# Side-chain swaps in a minibinder against a Metallosphaera DUF2283 protein

The target was a DUF2283 domain-containing protein from Metallosphaera, possibly a single domain of it. Its site was a stretch of strands and adjoining loops, with hydrophobic side chains set among many acidic ones.

Target sequence: MQISNDFLKTMIRGTCKPYEGNQVVCLSEDVPIKDDPEILVEVDREDNNVLLRHIILDDEENSLYVEHFIDRDFLNVLERTNRVIILFVNERGEVLKRIAVTLTSEDVQTLRREMRLGIE

Starting binder, a helical design of 71 residues: SRTKRDRLMAAEEAAEVRAFLERLIRRGGLTPALLAIFRNEVARNLEYPGMSPKRRARYERVYGVAEELLA

Predicted complex (target, then binder):
Amino acid sequence: MQISNDFLKTMIRGTCKPYEGNQVVCLSEDVPIKDDPEILVEVDREDNNVLLRHIILDDEENSLYVEHFIDRDFLNVLERTNRVIILFVNERGEVLKRIAVTLTSEDVQTLRREMRLGIE
Amino acid sequence: SRTKRDRLMAAEEAAEVRAFLERLIRRGGLTPALLAIFRNEVARNLEYPGMSPKRRARYERVYGVAEELLA
């Protein structure tokens, strides 16, 4: 699957941006992503940014994360669904990995509250 | 949660960052290839204009240590 160059030009490197429907495109390096990766979406209260993190190395004591800043339009996606499809895409538009994430009602409420406060 | 194990982004000194990455290297999971990919991802994060000066400093610190370890 290929993401259009026109869409990629709208993105800042190292970010995620809502795409079509419940899909979110994340620009990433050619990272070996596990078949069942842990995806975390959190608000960094230091600068009110929403971050998508995924583990690229995990052992029982330590995790190494890659992070992506999420475009503020993410709230609009969460208003329609709690099931999001993450597309990890390289700079050439190639989809490296497709991962479905279902956020809990608690997670969605937290994100909506934090993102709306940040809009102020 | 697993976010509590992200010591790397909580580190305030280069020595803490180095100790963390060296531990992952010693355990065998953080190969030079993976470290290079990680460094490149941090460099991409540094292109984002909307981060706080403190977060930028942390990314720059992480980038610098990763560069040293790859050298």
């Amino acid at each position: 699957m290929q993401i259009s160059n026109d869409f990629l030009k709208t993105m800042i490197r190292g970010t995620c941006k809502p795409y079509e429907g419940n899909q979110v495109v994340c620009l990433s390096e050619d990272v070996p992503i596990k078949d069942d990766p842990e995806i975390l979406v959190e608000v960094d209260r230091e600068d009110n940014n929403v971050l998508l993190r995924h583990i690229i190395l995990d052992d029982e004591e330590n995790s190494l994360y890659v992070e992506h800043f999420i475009d503020r339009d993410f709230l609009n996606v969460l208003e329609r669904t709690n099931r999001v499809i993450i597309l990890f895409v390289n700079e050439r538009g190639e989809v490296l990995k497709r991962i479905a994430v279902t956020l809990t009602s608690e997670d969605v409420q937290t994100l909506r509250r934090e993102m709306r406060l940040g809009i102020e | 949660s697993r976010t509590k194990r992200d010591r790397l982004m909580a580190a305030e000194e280069a020595a803490e960052v180095r100790a963390f990455l060296e531990r992952l290297i010693r355990r065998g999971g953080l190969t030079p290839a993976l470290l290079a990919i990680f460094r490149n991802e941090v460099a991409r994060n540094l292109e984002y204009p909307g981060m706080s000066p403190k977060r930028r400093a942390r990314y720059e610190r992480v980038y610098g240590v990763a560069e040293e370890l790859l050298a």

Nothing was tested at the bench, so every structure and effect on binding here is a model's prediction. Each variant was built from the best design so far, the incumbent, and compared with it.

## 1. R27E+E41W

Under R27E+E41W, interaction with the target was predicted to be disfavoured. Reversing the charge of binder Arg27 removed its salt bridge to target Asp59. Trp41 lay against target Ser28, Asp30, Val66 and His68, but lacked Glu41's hydrogen bonds to target Ser28 and the Glu29 backbone. Either swap could have been responsible, and neither was kept.

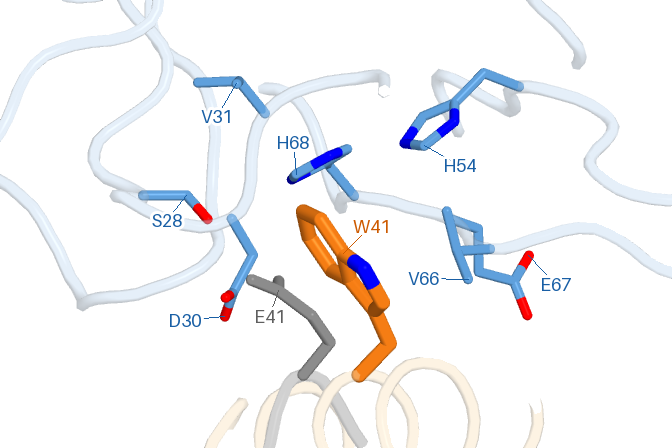
E41W beside target Ser28, Asp30, Val66 and His68, with the old side chain gray, the new one orange and target residues blue. Dashes in these pictures mark polar contacts in a single prediction; only those that persist from model to model count as bonds in the text.

## 2. R58Y

The R58Y change seemed to help predicted binding, and it was carried forward. Arg58, in the binder's fourth helix, had formed a salt bridge with target Glu46, whereas the tyrosine found no lasting partner. Binder Tyr48 also lost a hydrogen bond to target Asn49. The contacts did not explain the gain.

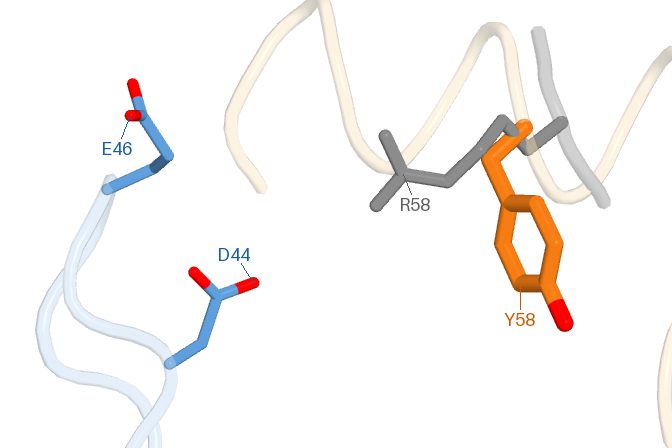
R58Y near target Asp44 and Glu46.

## 3. E41V

The E41V variant was modelled as a weaker binder than the incumbent and was dropped. In the incumbent, Glu41 on the third helix rested against target Val31 and Val66, while valine reached only Val66. Matching hydrophobic neighbours with a hydrophobic residue was not enough, perhaps because beta-branched valine suits helices poorly.

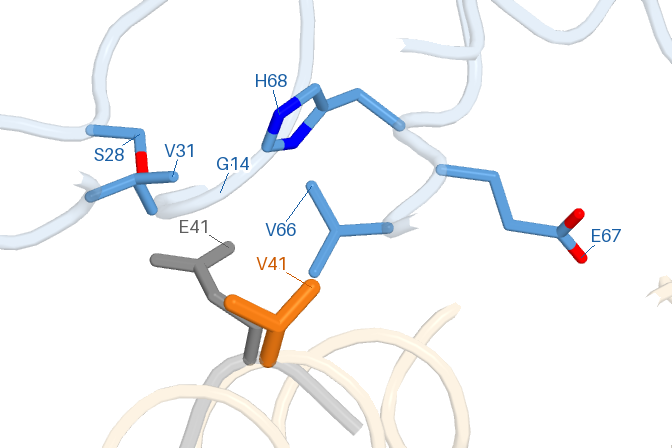
E41V with target Ser28, Val31, Val66 and His68.

## 4. A11L+I37K+E41S

Given A11L+I37K+E41S, the variant was expected to surpass the incumbent in binding, and all three swaps were kept. Binder Ile37 had leaned on target Asp30, Val31 and Pro32. Lys37 stayed against Asp30 and hydrogen-bonded to the Val31 backbone. Ser41 retained contact with target Val66, while loop position 11 had no regular partner before or after. Elsewhere, binder Arg5 gained a salt bridge to target Glu42.

Adding a positive charge and removing a negative one plausibly suited this acidic patch, though no single swap could be credited.

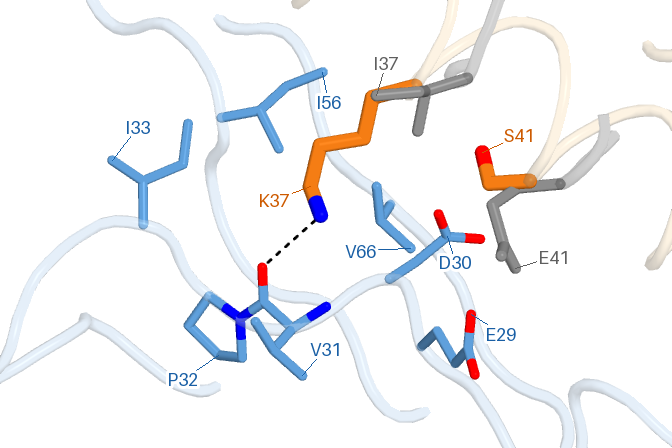
I37K+E41S among target Glu29, Asp30, Val31, Ile56 and Val66.

## 5. G28A

With G28A, the predicted interaction was essentially unaffected, so the incumbent stayed. Gly28 in the second helix had made no regular contact, and the added methyl only grazed target Leu57 and Asp59. Binder Arg27 lost its salt bridge to Asp59, which may have offset any small gain.

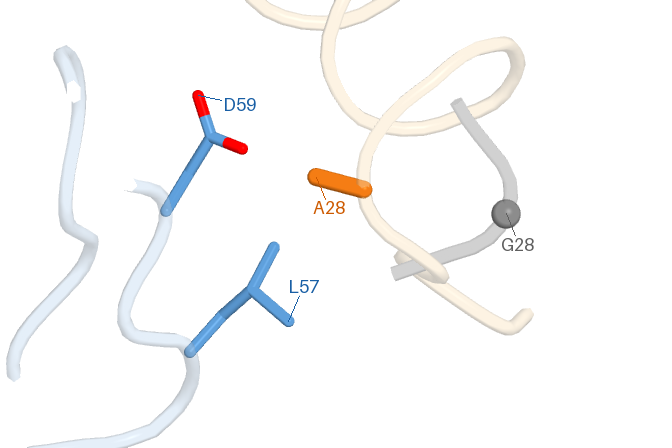
G28A near target Leu57 and Asp59, with the old binder overlaid on the variant's pose.

## 6. G28A+E67D

The G28A+E67D change seemed to do nothing for computed binding and was not kept. Ala28 settled against target Leu57, and binder Arg27 again lost its bridge to target Asp59. The binder's own position 67, in the fourth helix, stayed out of the interface with either acidic side chain.

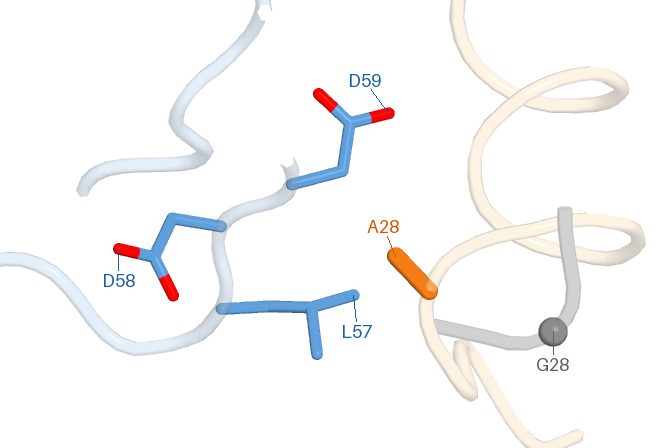
G28A beside target Leu57, Asp58 and Asp59.

## 7. L34F+R55S+Y59N

The L34F+R55S+Y59N variant was predicted to be a far weaker binder than the incumbent. On the fourth helix, Arg55 had formed salt bridges with target Asp44 and Glu67, Tyr59 had hydrogen-bonded to that glutamate, and both had rested on target Phe69. Their shorter replacements held none of this.

Phe34 met target Ile55 and Leu57, where leucine had only brushed Ile33 and Ile56, and the binder moved on the target. The fourth-helix losses were a likely cause, though not an isolated one.

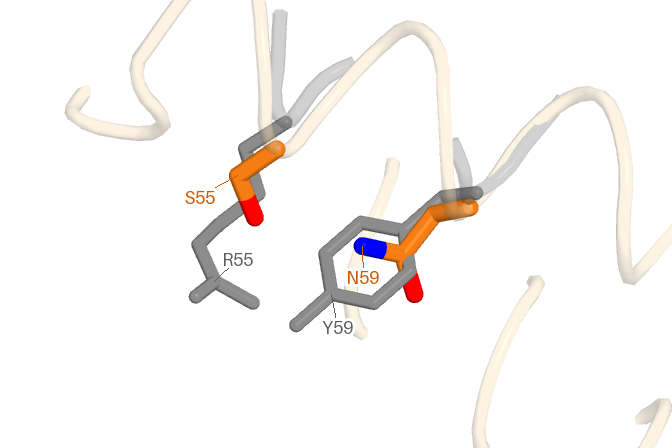
R55S+Y59N, with the old binder overlaid on the variant's pose and no target residues drawn.

## 8. P49V

Given P49V, the variant was expected to roughly equal the incumbent in binding, and proline stayed. This loop proline had only skimmed target Ile12. Valine did not hold that contact, and neighbouring Tyr48 also let go of Ile12, suggesting that this edge of the site contributed little.

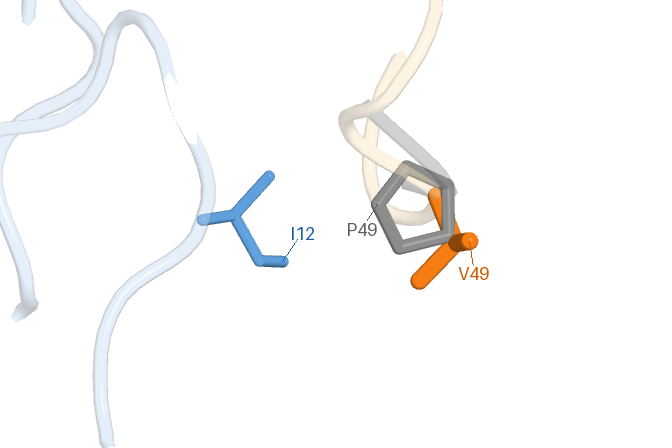
P49V next to target Ile12.

## 9. F38L+Y48L+R55I

Under F38L+Y48L+R55I, interaction was predicted to be strongly disfavoured. Binder Phe38 had sat on target Ile56 and Leu64, and Tyr48 on target Ile12, Thr15 and Phe69. The swaps removed both rings, along with the Arg55 charge that paired with target Asp44 and Glu67. The variant could not be placed reliably on the target, so its new contacts were unknown.

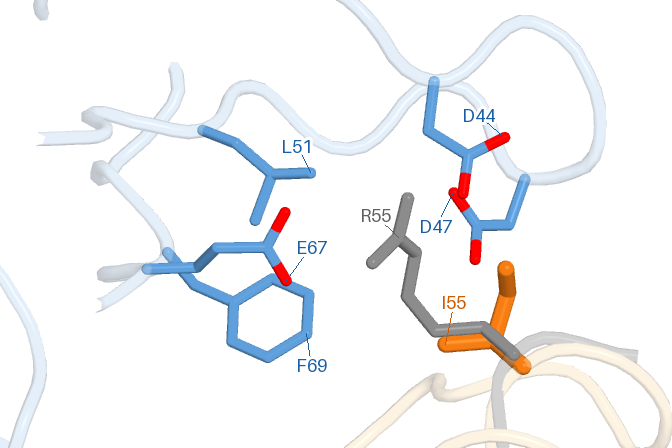
R55I overlaid on the incumbent's pose, near target Asp44, Asp47, Glu67 and Phe69.

## 10. L24F

The L24F change seemed to make no real difference to modelled binding, so leucine stayed. Leu24 in the second helix touched target Leu57 and Leu64. Phenylalanine kept both and spread onto target Asp58, Asp59, Asn62 and Ser63. Those extra neighbours were polar, which may be why a larger hydrophobic surface earned nothing.

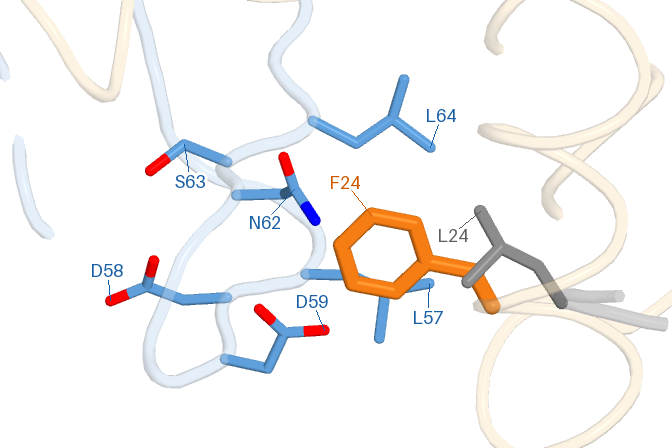
L24F with target Leu57, Asp59, Asn62 and Leu64.

## 11. R5Y+F38A+N45D

The R5Y+F38A+N45D variant was computed to be a much weaker binder than the incumbent. Arg5 in the first helix had paired with target Glu42 and lain along Leu40, Arg53 and Tyr65. Asn45 in the third helix had hydrogen-bonded to the target Glu67 backbone and touched Phe69.

No dependable bound arrangement emerged. Losing the Arg5 charge, stripping the Phe38 ring from target Ile56 and Leu64, and adding an acid near Glu67 could each have contributed.

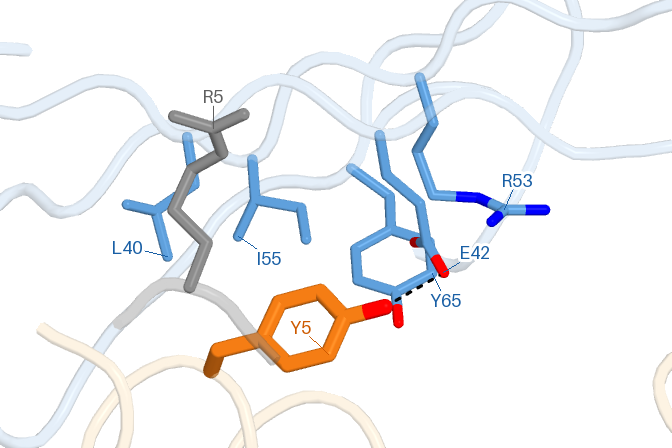
R5Y with target Leu40, Glu42, Arg53 and Tyr65.

## 12. N45A+R55Y

Given N45A+R55Y, the variant was expected to fall far short of the incumbent in binding. Ala45 lost the hydrogen bond to the target Glu67 backbone and scarcely reached Phe69. Tyr55 touched target Asp44, but a neutral ring could not reproduce arginine's salt bridges. Both swaps eroded contact with target Glu67 and Phe69, so their effects could not be separated.

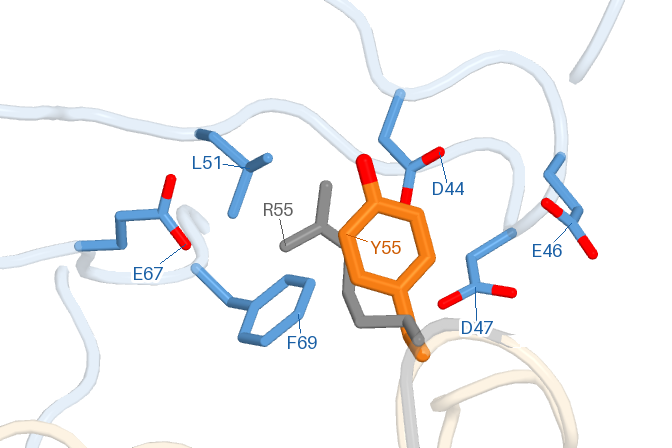
R55Y among target Asp44, Asp47, Glu67 and Phe69.

## 13. D6Q+N45H

With D6Q+N45H, the modelled interaction was heavily disfavoured. Neutral Gln6 in the first helix gave up aspartate's salt bridge to target Arg53. His45 preserved the hydrogen bond to the target Glu67 backbone and the contact with Phe69. Elsewhere, binder Arg5 came off target Tyr65. The missing charge pair or histidine's bulk might have mattered, but the contacts left that open.

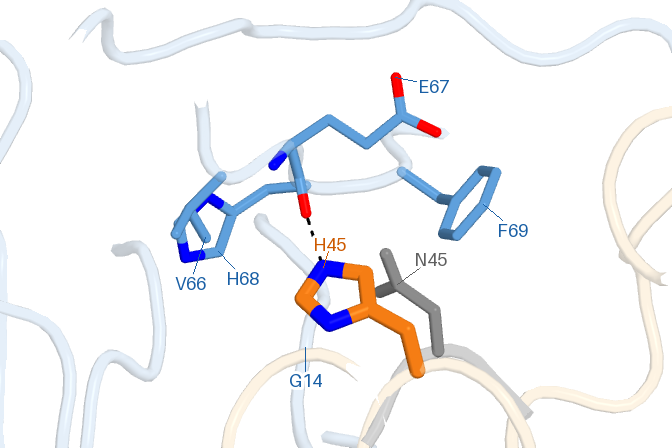
N45H beside target Val66, Glu67, His68 and Phe69.

## 14. R7Y+R27Y

The R7Y+R27Y change seemed to hurt predicted binding badly. Binder Arg7 had hydrogen-bonded to the target Glu61 backbone, and Arg27 had paired with target Asp59. The variant's placement was too uncertain to assign contacts to the tyrosines. Since the Arg27 bridge had vanished harmlessly in variants 5 and 6, losing Arg7, or overall positive charge beside this acidic loop, looked a likelier explanation.

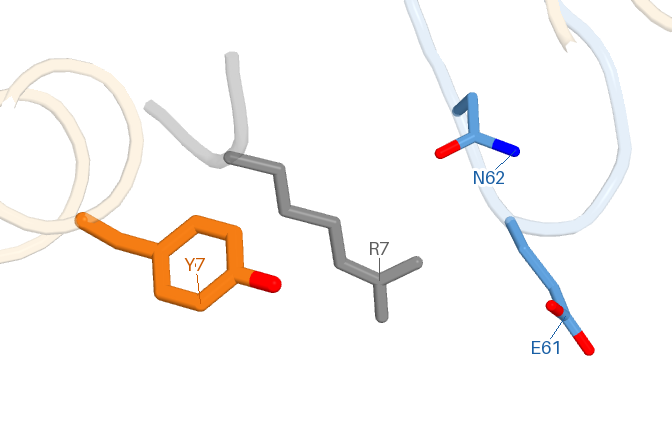
R7Y overlaid on the incumbent's pose, near target Glu61 and Asn62.

## 15. R5Q+D6E+R55Q

The R5Q+D6E+R55Q variant was predicted to bind far more weakly than the incumbent. Salt bridges disappeared from binder position 5 to target Glu42, from 6 to Arg53, and from 55 to Asp44 and Glu67. None of the new residues held a contact, and the binder changed position. Glutamine is polar but uncharged, so polarity alone was probably insufficient.

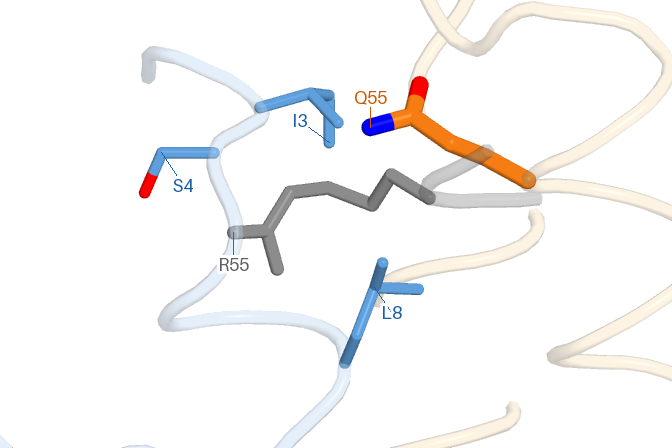
R55Q with target Ile3, Ser4 and Leu8, the old binder overlaid on the variant's pose.

## 16. R7Q+L24V

Given R7Q+L24V, the variant was expected to fall short of the incumbent in binding. Gln7 lost the hydrogen bond to the target Glu61 backbone and merely brushed Ser63. The shorter Val24 left target Leu57 and Leu64 for polar Asn62, and binder Arg5 lost its bridge to target Glu42. Either swap could have done the damage, and variant 4 remained the incumbent.

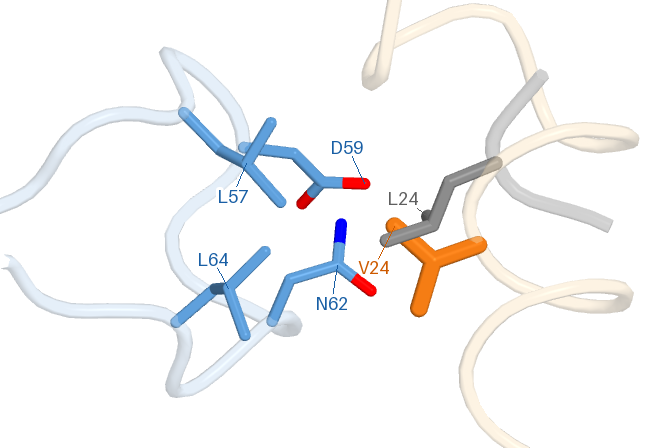
L24V with target Leu57, Asp59, Asn62 and Leu64.

## 17. R23G+G28A

Under R23G+G28A, interaction was predicted to be favoured, and both second-helix swaps were kept. Unlike glycine, Ala28 nestled against target Leu57 and Asp59, while position 23 had no lasting contact either way. Farther off, binder Arg44 gained hydrogen bonds to target His68 and the Glu67 backbone.

G28A alone had been neutral, so R23G apparently made the difference, by itself or together with Ala28. Its effect was presumably indirect, perhaps a change in how the helices sat.

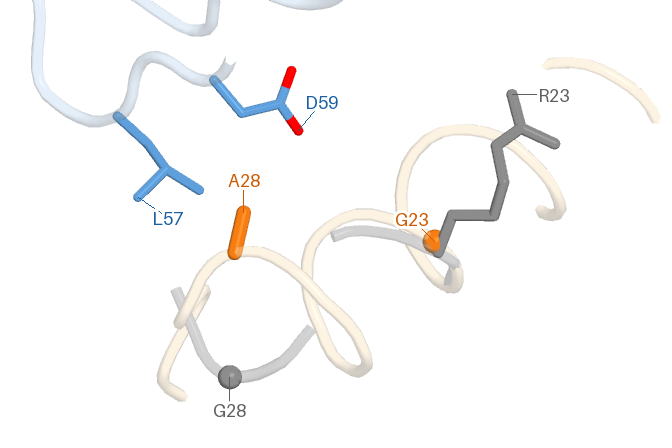
R23G+G28A with target Leu57 and Asp59, the old binder overlaid on the variant's pose.

## 18. N45M+M51Y

The N45M+M51Y change seemed to hurt computed binding severely and was discarded. Met45 lay against target Glu67 and Phe69, but its side chain could not donate asparagine's hydrogen bond to the backbone. In the following loop, Tyr51 reached Phe69, where methionine had only grazed target Asp47 and Asn49. Binder Arg44 also lost its new hydrogen bonds. The added packing apparently did not repay the polar losses.

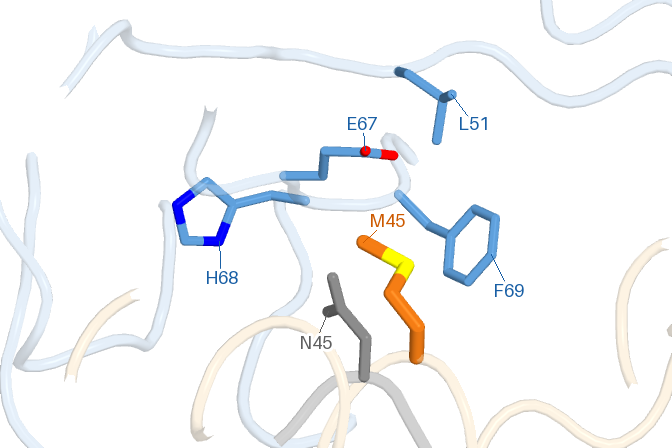
N45M beside target Leu51, Glu67, His68 and Phe69.

## The best design and what the target wanted

Variant 17 was the best overall, predicted to bind far better than the start. It carried A11L+R23G+G28A+I37K+E41S+R58Y.

Final sequence: SRTKRDRLMALEEAAEVRAFLEGLIRRAGLTPALLAKFRNSVARNLEYPGMSPKRRAYYERVYGVAEELLA

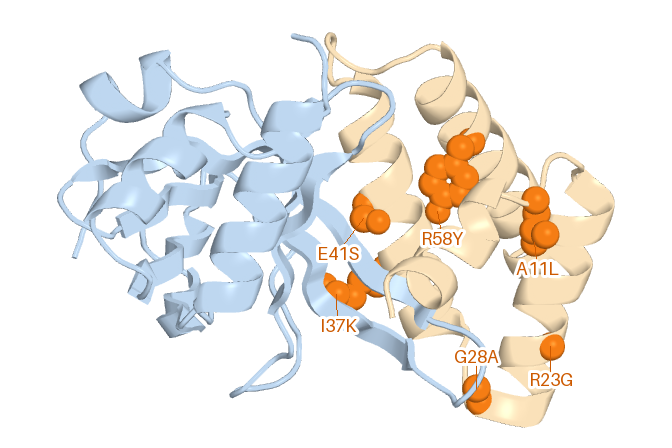
The whole final complex, with the target pale blue, the binder pale orange and side chains that differ from the start as orange spheres.

In this confidently modelled interface, the predictions favoured long, positive side chains facing the target's acids: binder Arg55 at Asp44 and Glu67, Arg5 at Glu42, Lys4 at Asp58, and Lys37 and Arg44 at Asp30. They also favoured hydrogen bonds to the target backbone, from Arg7, Lys37 and a compact Asn45.

Hydrophobic and aromatic residues carried much of the rest. Binder Leu24, Ala28, Leu30 and Phe38 covered the target's Leu57 and Leu64 patch, while Tyr48 and Tyr59 flanked target Phe69. Position 24 accepted leucine or phenylalanine, and a small polar serine suited position 41.

The predictions argued against valine at 41, against shrinking residues 24 or 38, and against neutralising Arg5 or Arg7. Every variant that replaced Asn45 or Arg55 fared far worse. Apart from E41V, those warnings came from combined swaps, so each residue's share remained uncertain. Contacts alone were an unreliable guide, since Phe24 touched more of the target for no predicted gain, while R58Y gave up a salt bridge and improved the prediction.